# Fitting a nanobody to the helical face of a PadR domain

This site asks a binder to do two kinds of chemistry at once: cover exposed tyrosines and small nonpolar side chains, and accommodate the charged residues around them. It belongs to a transcription regulator PadR N-terminal domain-containing protein from unclassified Candidatus Heimdallarchaeota. All structures and outcomes here are computed predictions, plausible but untested by experiment.

Target sequence: MYKDKKYKPVDRLWKKLRLDNLWMWILKLLMEENKYAYELRQEIKERFKFEPATVTSYAVLYRLERQGYVSEASRSKTPNRKYYEITDLGKEAFELAKKVLNGTMTELLETTE

Starting nanobody: QVQLQESGGGLVQAGGSLRLSCAASGNISDIIFQGWYRQAPGKERELVAGIGIDGDTEYADSVKGRFTISRDNAKNTVYLQMNSLKPEDTAVYYCAVLTFDDGLRDEPDLYWGQGTQVTVSS

The predicted pose of the binder on its target:
Amino acid sequence: MYKDKKYKPVDRLWKKLRLDNLWMWILKLLMEENKYAYELRQEIKERFKFEPATVTSYAVLYRLERQGYVSEASRSKTPNRKYYEITDLGKEAFELAKKVLNGTMTELLETTE
Amino acid sequence: QVQLQESGGGLVQAGGSLRLSCAASGNISDIIFQGWYRQAPGKERELVAGIGIDGDTEYADSVKGRFTISRDNAKNTVYLQMNSLKPEDTAVYYCAVLTFDDGLRDEPDLYWGQGTQVTVSS
Repeated sequence: MYKDKKYKPVDRLWKKLRLDNLWMWILKLLMEENKYAYELRQEIKERFKFEPATVTSYAVLYRLERQGYVSEASRSKTPNRKYYEITDLGKEAFELAKKVLNGTMTELLETTE
Repeated sequence: QVQLQESGGGLVQAGGSLRLSCAASGNISDIIFQGWYRQAPGKERELVAGIGIDGDTEYADSVKGRFTISRDNAKNTVYLQMNSLKPEDTAVYYCAVLTFDDGLRDEPDLYWGQGTQVTVSS
């Protein structure tokens, strides 16, 4: 439905919430478990039904790490894989993002008699 | 500015092999992703093989087991070894590098080579 050309602004909203804000979805997954880049892309595709490009995923992960929202996990299950771990700053950012989204819905759902 | 120099393309018989090279030069800081894309006439450009800053590799299903991506970080060079070539592999092959162009911007950019023709004859 949202990908129908009849509803172009809704399709754009759908894409903006997902591809343009991929960082939120990555942080959600890292709240659950430390993961490496390929696992994140595959799980997003399987669970959330959108497919970030490999280049985009690497760009977002790099930015998240440099800004302090994620870090390389101190222990990894395999020594030849870089596992990402969410930091305390990353957890805080994710909670704030949820508040922004919830506040937006509250305002949009406001009614006047 | 970032410059990419591709080499190694050409004409080859089906079943043959080619090795592509892509050397990056200029004001390069962190290289986040390197890859090879291809575009056949009338088709969209597609990722063939990529290697991320973490060392993980990714391949298109159509080339798995036949193509191998590798890199030499000392030379800022990425390679694509193409074995068991098929006529369907005929395309212009483009090197792509995700990096910062001199540290002036807070976001990386994806830089492209000029392309090298690979033609596989039956």

The starting design is the first baseline. Its CDR1 loop covers target T54, V55, Y58 and Y62, CDR2 reaches target R41, Y58, R81 and K82, and CDR3 follows the target helix from V55 to R63. Each mutant is made from the current baseline and replaces it only by ranking better.

## CDR2 and CDR1 at the central tyrosines

E58H, in CDR2, ranks better and becomes the baseline. The glutamate forms a salt bridge with target R41 and a hydrogen bond to T54. Histidine gives these up but stays against T54, while touching and hydrogen bonding to target Y58. Engaging that tyrosine appears to be worth more than the charge pair.

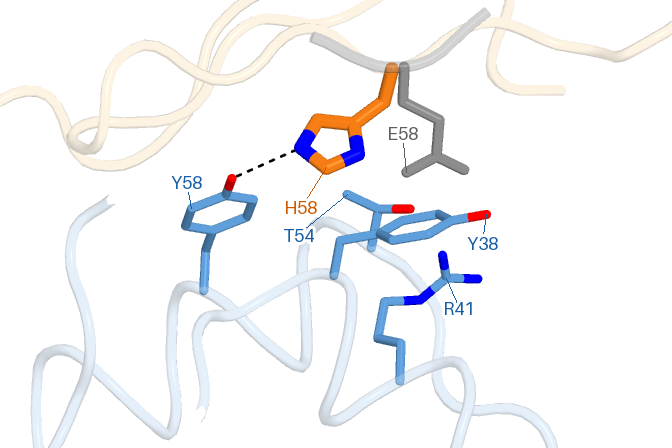
E58H beside target Y38, R41, T54 and Y58, with the old side chain gray, the new one orange and target residues blue. The close-ups each come from a single predicted structure, whose polar contacts are dashed; the text follows the consensus of the predictions, so the two can differ.

I53Y, also in CDR2, gives a better predicted binder and is carried forward. Isoleucine touches only target Y62, whereas tyrosine nestles among Y58, L61, Y62 and Y84. It also hydrogen bonds to target E65 and Y84 and to the backbone of L61 and Y62. A ring tipped with a hydroxyl seems well suited to this partly aromatic, partly polar pocket.

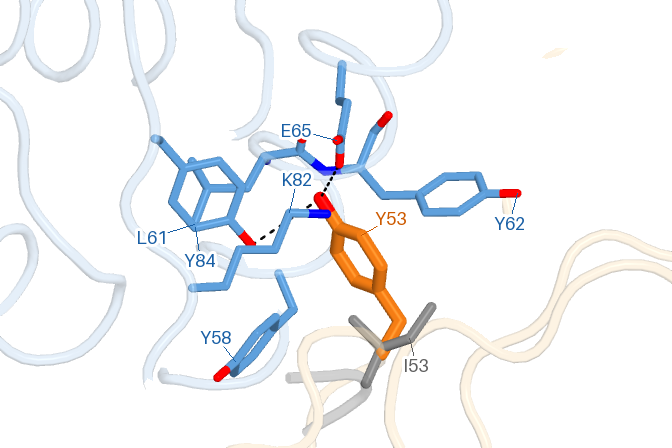
I53Y among target Y58, L61, Y62, E65 and Y84.

The CDR1 mutant D30M ranks about the same, so aspartate stays. Methionine still lies against target Y62 but loses the hydrogen bond to it. Either that bond adds little or nonpolar contact makes up for it.

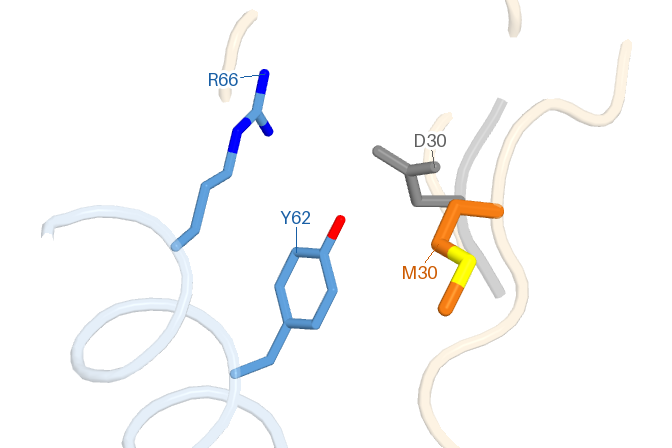
D30M near target Y62 and R66.

## CDR2 beside the target's basic loop

D56K ranks far worse than the baseline. The aspartate's salt bridge with target R81 gives way to a hydrogen bond from lysine to the backbone of target N80, and binder D54 loses contact with target K82 and Y84. Bringing a positive charge to an already positive loop is the likely cost.

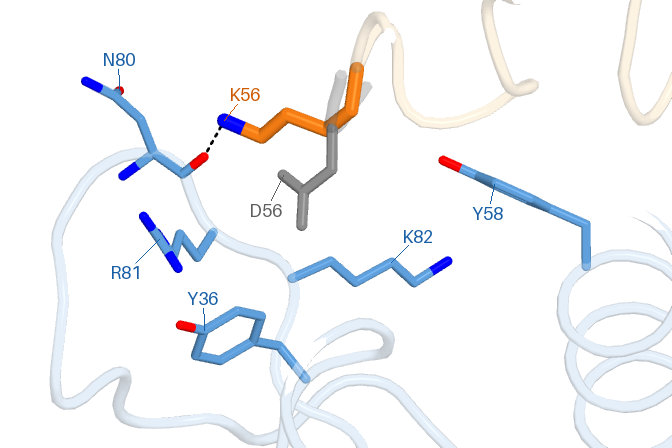
D56K with target Y36, N80, R81 and K82.

D54Q is a far poorer predicted binder. Aspartate hydrogen bonds to target Y58 and Y84 and rests against Y58 and K82, while the longer, neutral glutamine keeps only the K82 contact. Binder D56 also trades its salt bridge with target R81 for a hydrogen bond to Y58, suggesting that these neighboring acids work together.

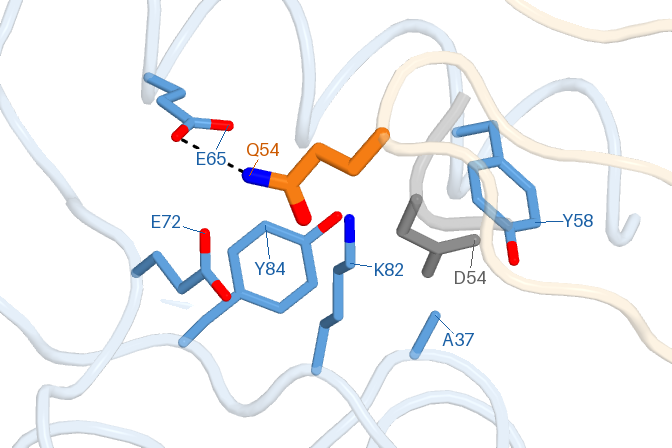
D54Q with target Y58, K82 and Y84.

## CDR3 along the helix

With F100R, the design ranks worse. Phenylalanine leans on target Y62; arginine keeps that contact, adds a hydrogen bond to it and comes up against target R66. Repulsion between the arginines probably outweighs the added contacts.

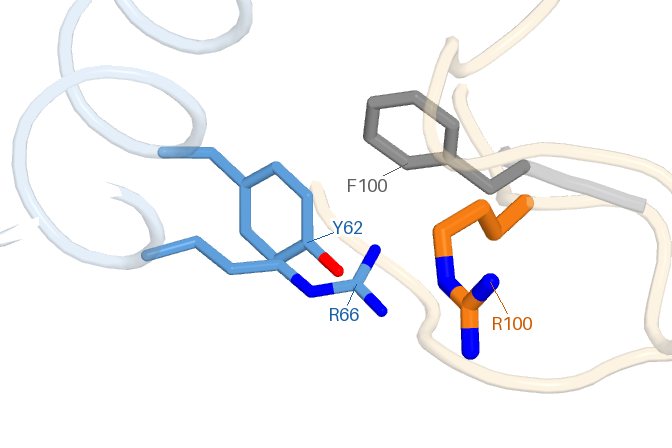
F100R beside target Y62 and R66.

The P108S mutant ranks far worse. Neither proline nor serine touches the target consistently, so direct contacts do not explain the result. Elsewhere, binder D30, F33 and Y53 lose packing against target Y62, T54 and Y58 respectively, while binder D56 gains contacts with target A37 and Y58. The nanobody may be sitting differently.

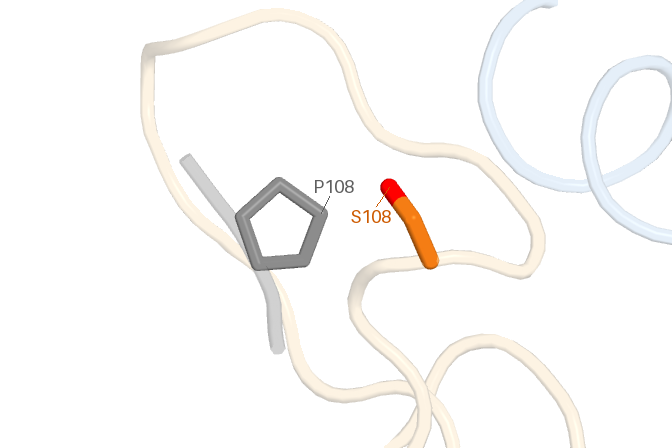
P108S, with the old binder laid onto the new pose and no target residue close enough to draw.

## CDR2 around target Y58

H58E, which restores the starting residue, ranks worse. Glutamate recovers its salt bridge with target R41 and hydrogen bond to T54, but loses the histidine's interactions with target Y58. The preference for histidine therefore holds with binder Y53 in place.

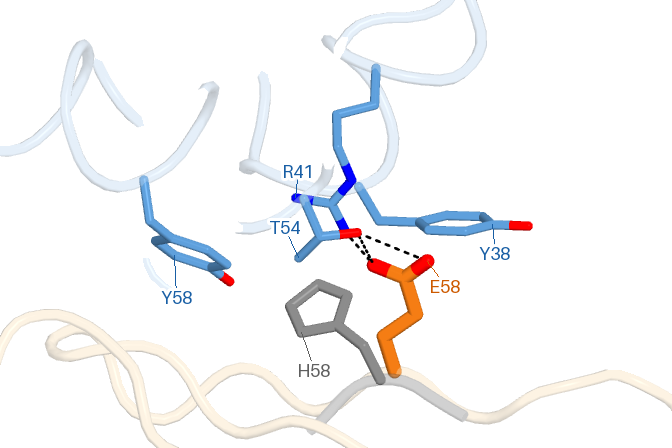
H58E beside target Y38, R41, T54 and Y58.

G52V makes a far poorer predicted binder. Glycine only grazes target Y58, and with valine the nanobody cannot be placed reliably, leaving no new contacts to interpret. There may be no room for a branched side chain, or the loop may need glycine's backbone freedom.

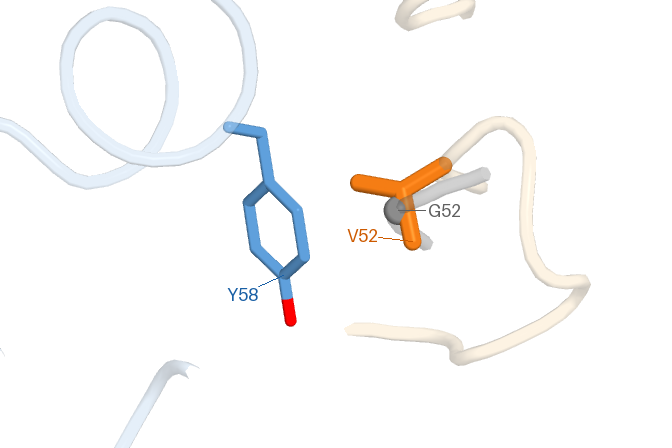
G52V next to target Y58.

## The edges of CDR3 and CDR1

F100P ranks level with the baseline and is not kept. Proline maintains the contact with target Y62, and binder D106 gains a backbone hydrogen bond with target R63. An aromatic ring thus seems dispensable here, which supports charge as the trouble with arginine.

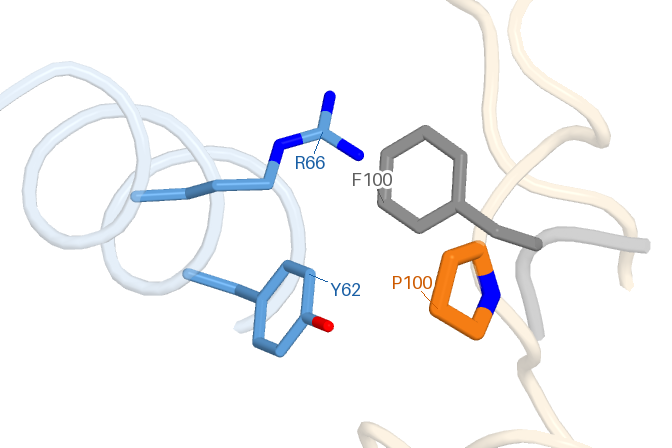
F100P beside target Y62 and R66.

S29G, in CDR1, leaves the ranking essentially unchanged, and serine stays. Neither residue has a lasting contact with the target. Binder D102 gains a salt bridge with target R66, while binder L47 leaves target T54 and binder D54 loses its hydrogen bond to target Y84. These shifts may cancel or simply matter little.

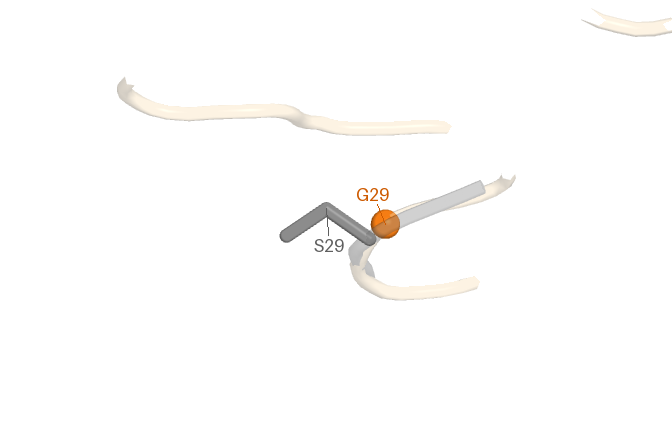
S29G, with no target residue close enough to draw.

## The binder's rings at the center

Y53W ranks far worse. Tryptophan touches the same target residues as tyrosine, Y58, L61, Y62 and Y84, but makes none of its hydrogen bonds. Together with the isoleucine comparison, this suggests that the pocket rewards a well-placed hydroxyl more than hydrophobic bulk.

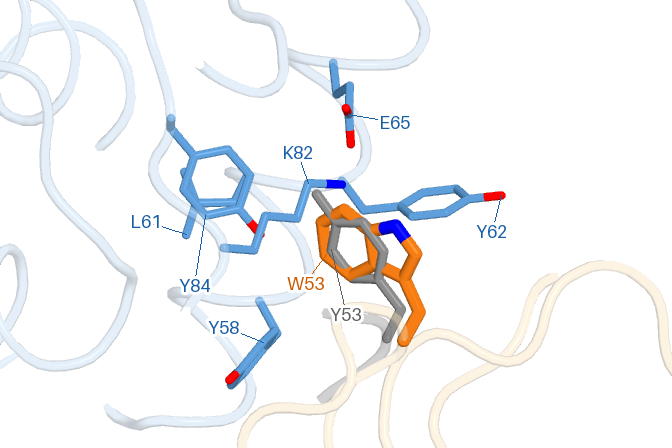
Y53W among target Y58, L61, Y62, E65 and Y84.

The CDR1 substitution F33Q yields a far poorer predicted binder. Phenylalanine covers target T54, V55 and Y58, whereas the glutamine mutant has no dependable modelled position on the target. A flexible polar amide is probably a poor cover for this largely nonpolar patch.

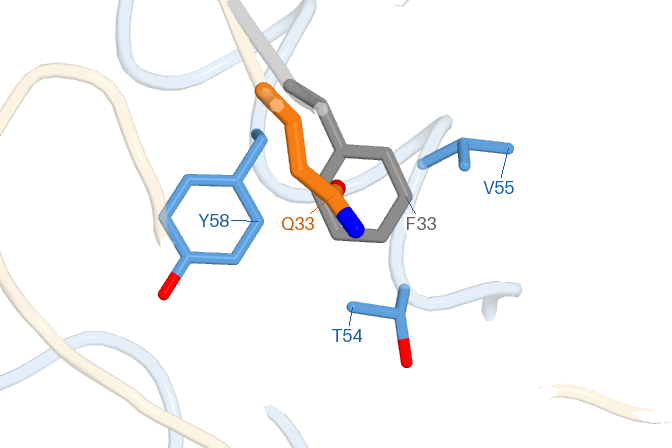
F33Q with target T54, V55 and Y58.

## The flanks reached by CDR2 and CDR3

The double mutant D56E/P108F ranks better, and both substitutions enter the baseline. The longer glutamate keeps the salt bridge with target R81 and also reaches Y36 and Y38. Phenylalanine lies across target A59, Y62 and R63, where proline has no stable contact, and nearby binder D106 gains a salt bridge with R63. Either substitution could plausibly help, but neither is tested alone, so the credit cannot be divided.

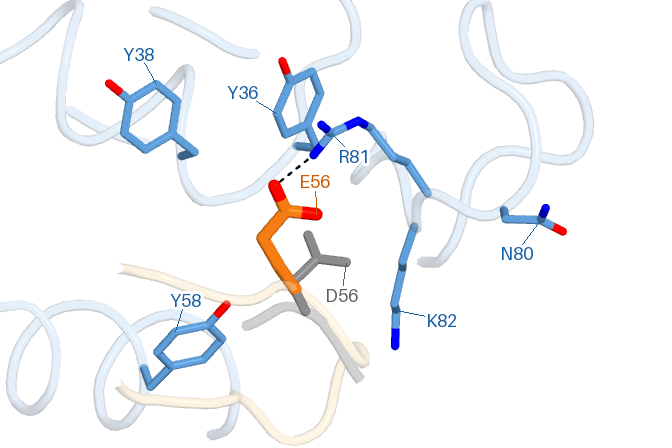
D56E with target Y36, Y38 and R81.

## CDR1 and CDR2 against target Y58

F33I ranks far worse than this baseline. Isoleucine retains the contacts with target V55 and Y58 but misses T54, and binder D54 loses its hydrogen bond to target Y84. Since both a polar and an aliphatic replacement fare badly, the breadth and shape of the phenyl ring probably matter as well as its hydrophobicity.

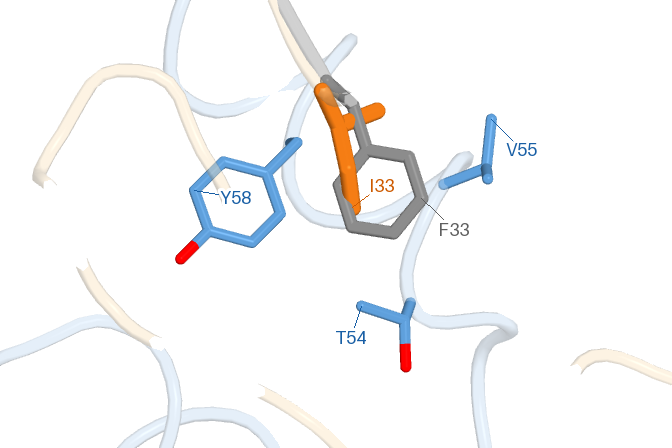
F33I with target T54, V55 and Y58.

D54Y produces a far poorer predicted binder. In the baseline, aspartate fits among target Y58, K82 and Y84, hydrogen bonding to the tyrosines; the mutant gives no trustworthy complex. As with glutamine, the cause could be added size, lost charge or both.

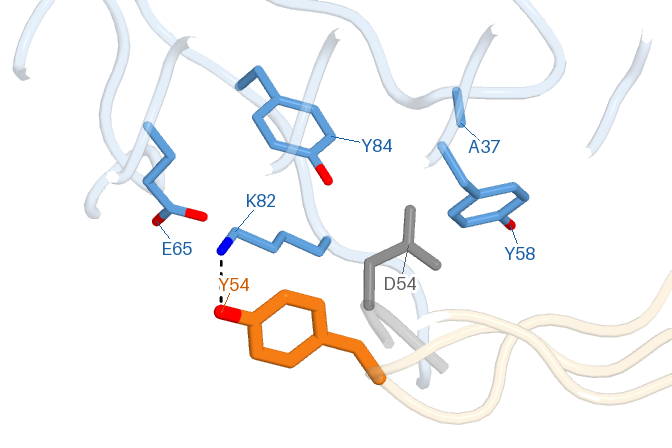
D54Y with target Y58, K82 and Y84.

## What this surface wants from a binder

The best design carries I53Y/D56E/E58H/P108F. It ranks far better than the start, and its interface is predicted with confidence.

Final nanobody: QVQLQESGGGLVQAGGSLRLSCAASGNISDIIFQGWYRQAPGKERELVAGIGYDGETHYADSVKGRFTISRDNAKNTVYLQMNSLKPEDTAVYYCAVLTFDDGLRDEFDLYWGQGTQVTVSS

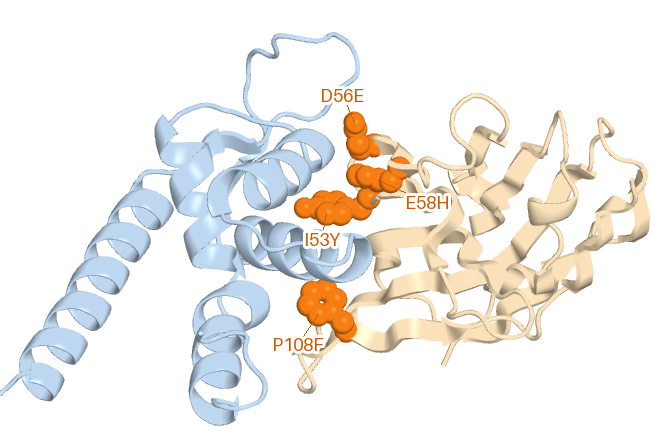
The final complex, with the target pale blue, the binder pale orange and side chains that differ from the start as orange spheres.

The predictions favor a binder built around target Y58, Y62 and Y84. Phenylalanine at binder position 33 covers the central helix, tyrosine at 53 combines ring contact with hydrogen bonds, and histidine at 58 engages target Y58. Facing the basic loop, they favor acids: a short aspartate at binder position 54, and a carboxylate at 56 to pair with target R81. Glutamate at 56 and phenylalanine at 108 widen the footprint and are supported as a pair.

Binder positions 29, 30 and 100 tolerate some change. The predictions argue against positive charge at 56 or 100, valine in place of glycine at 52, larger neutral residues at 54 and serine at 108. They also discourage swapping one hydrophobic residue for another at 33 or 53, where the particular shape or hydrogen bonding of the ring appears to count.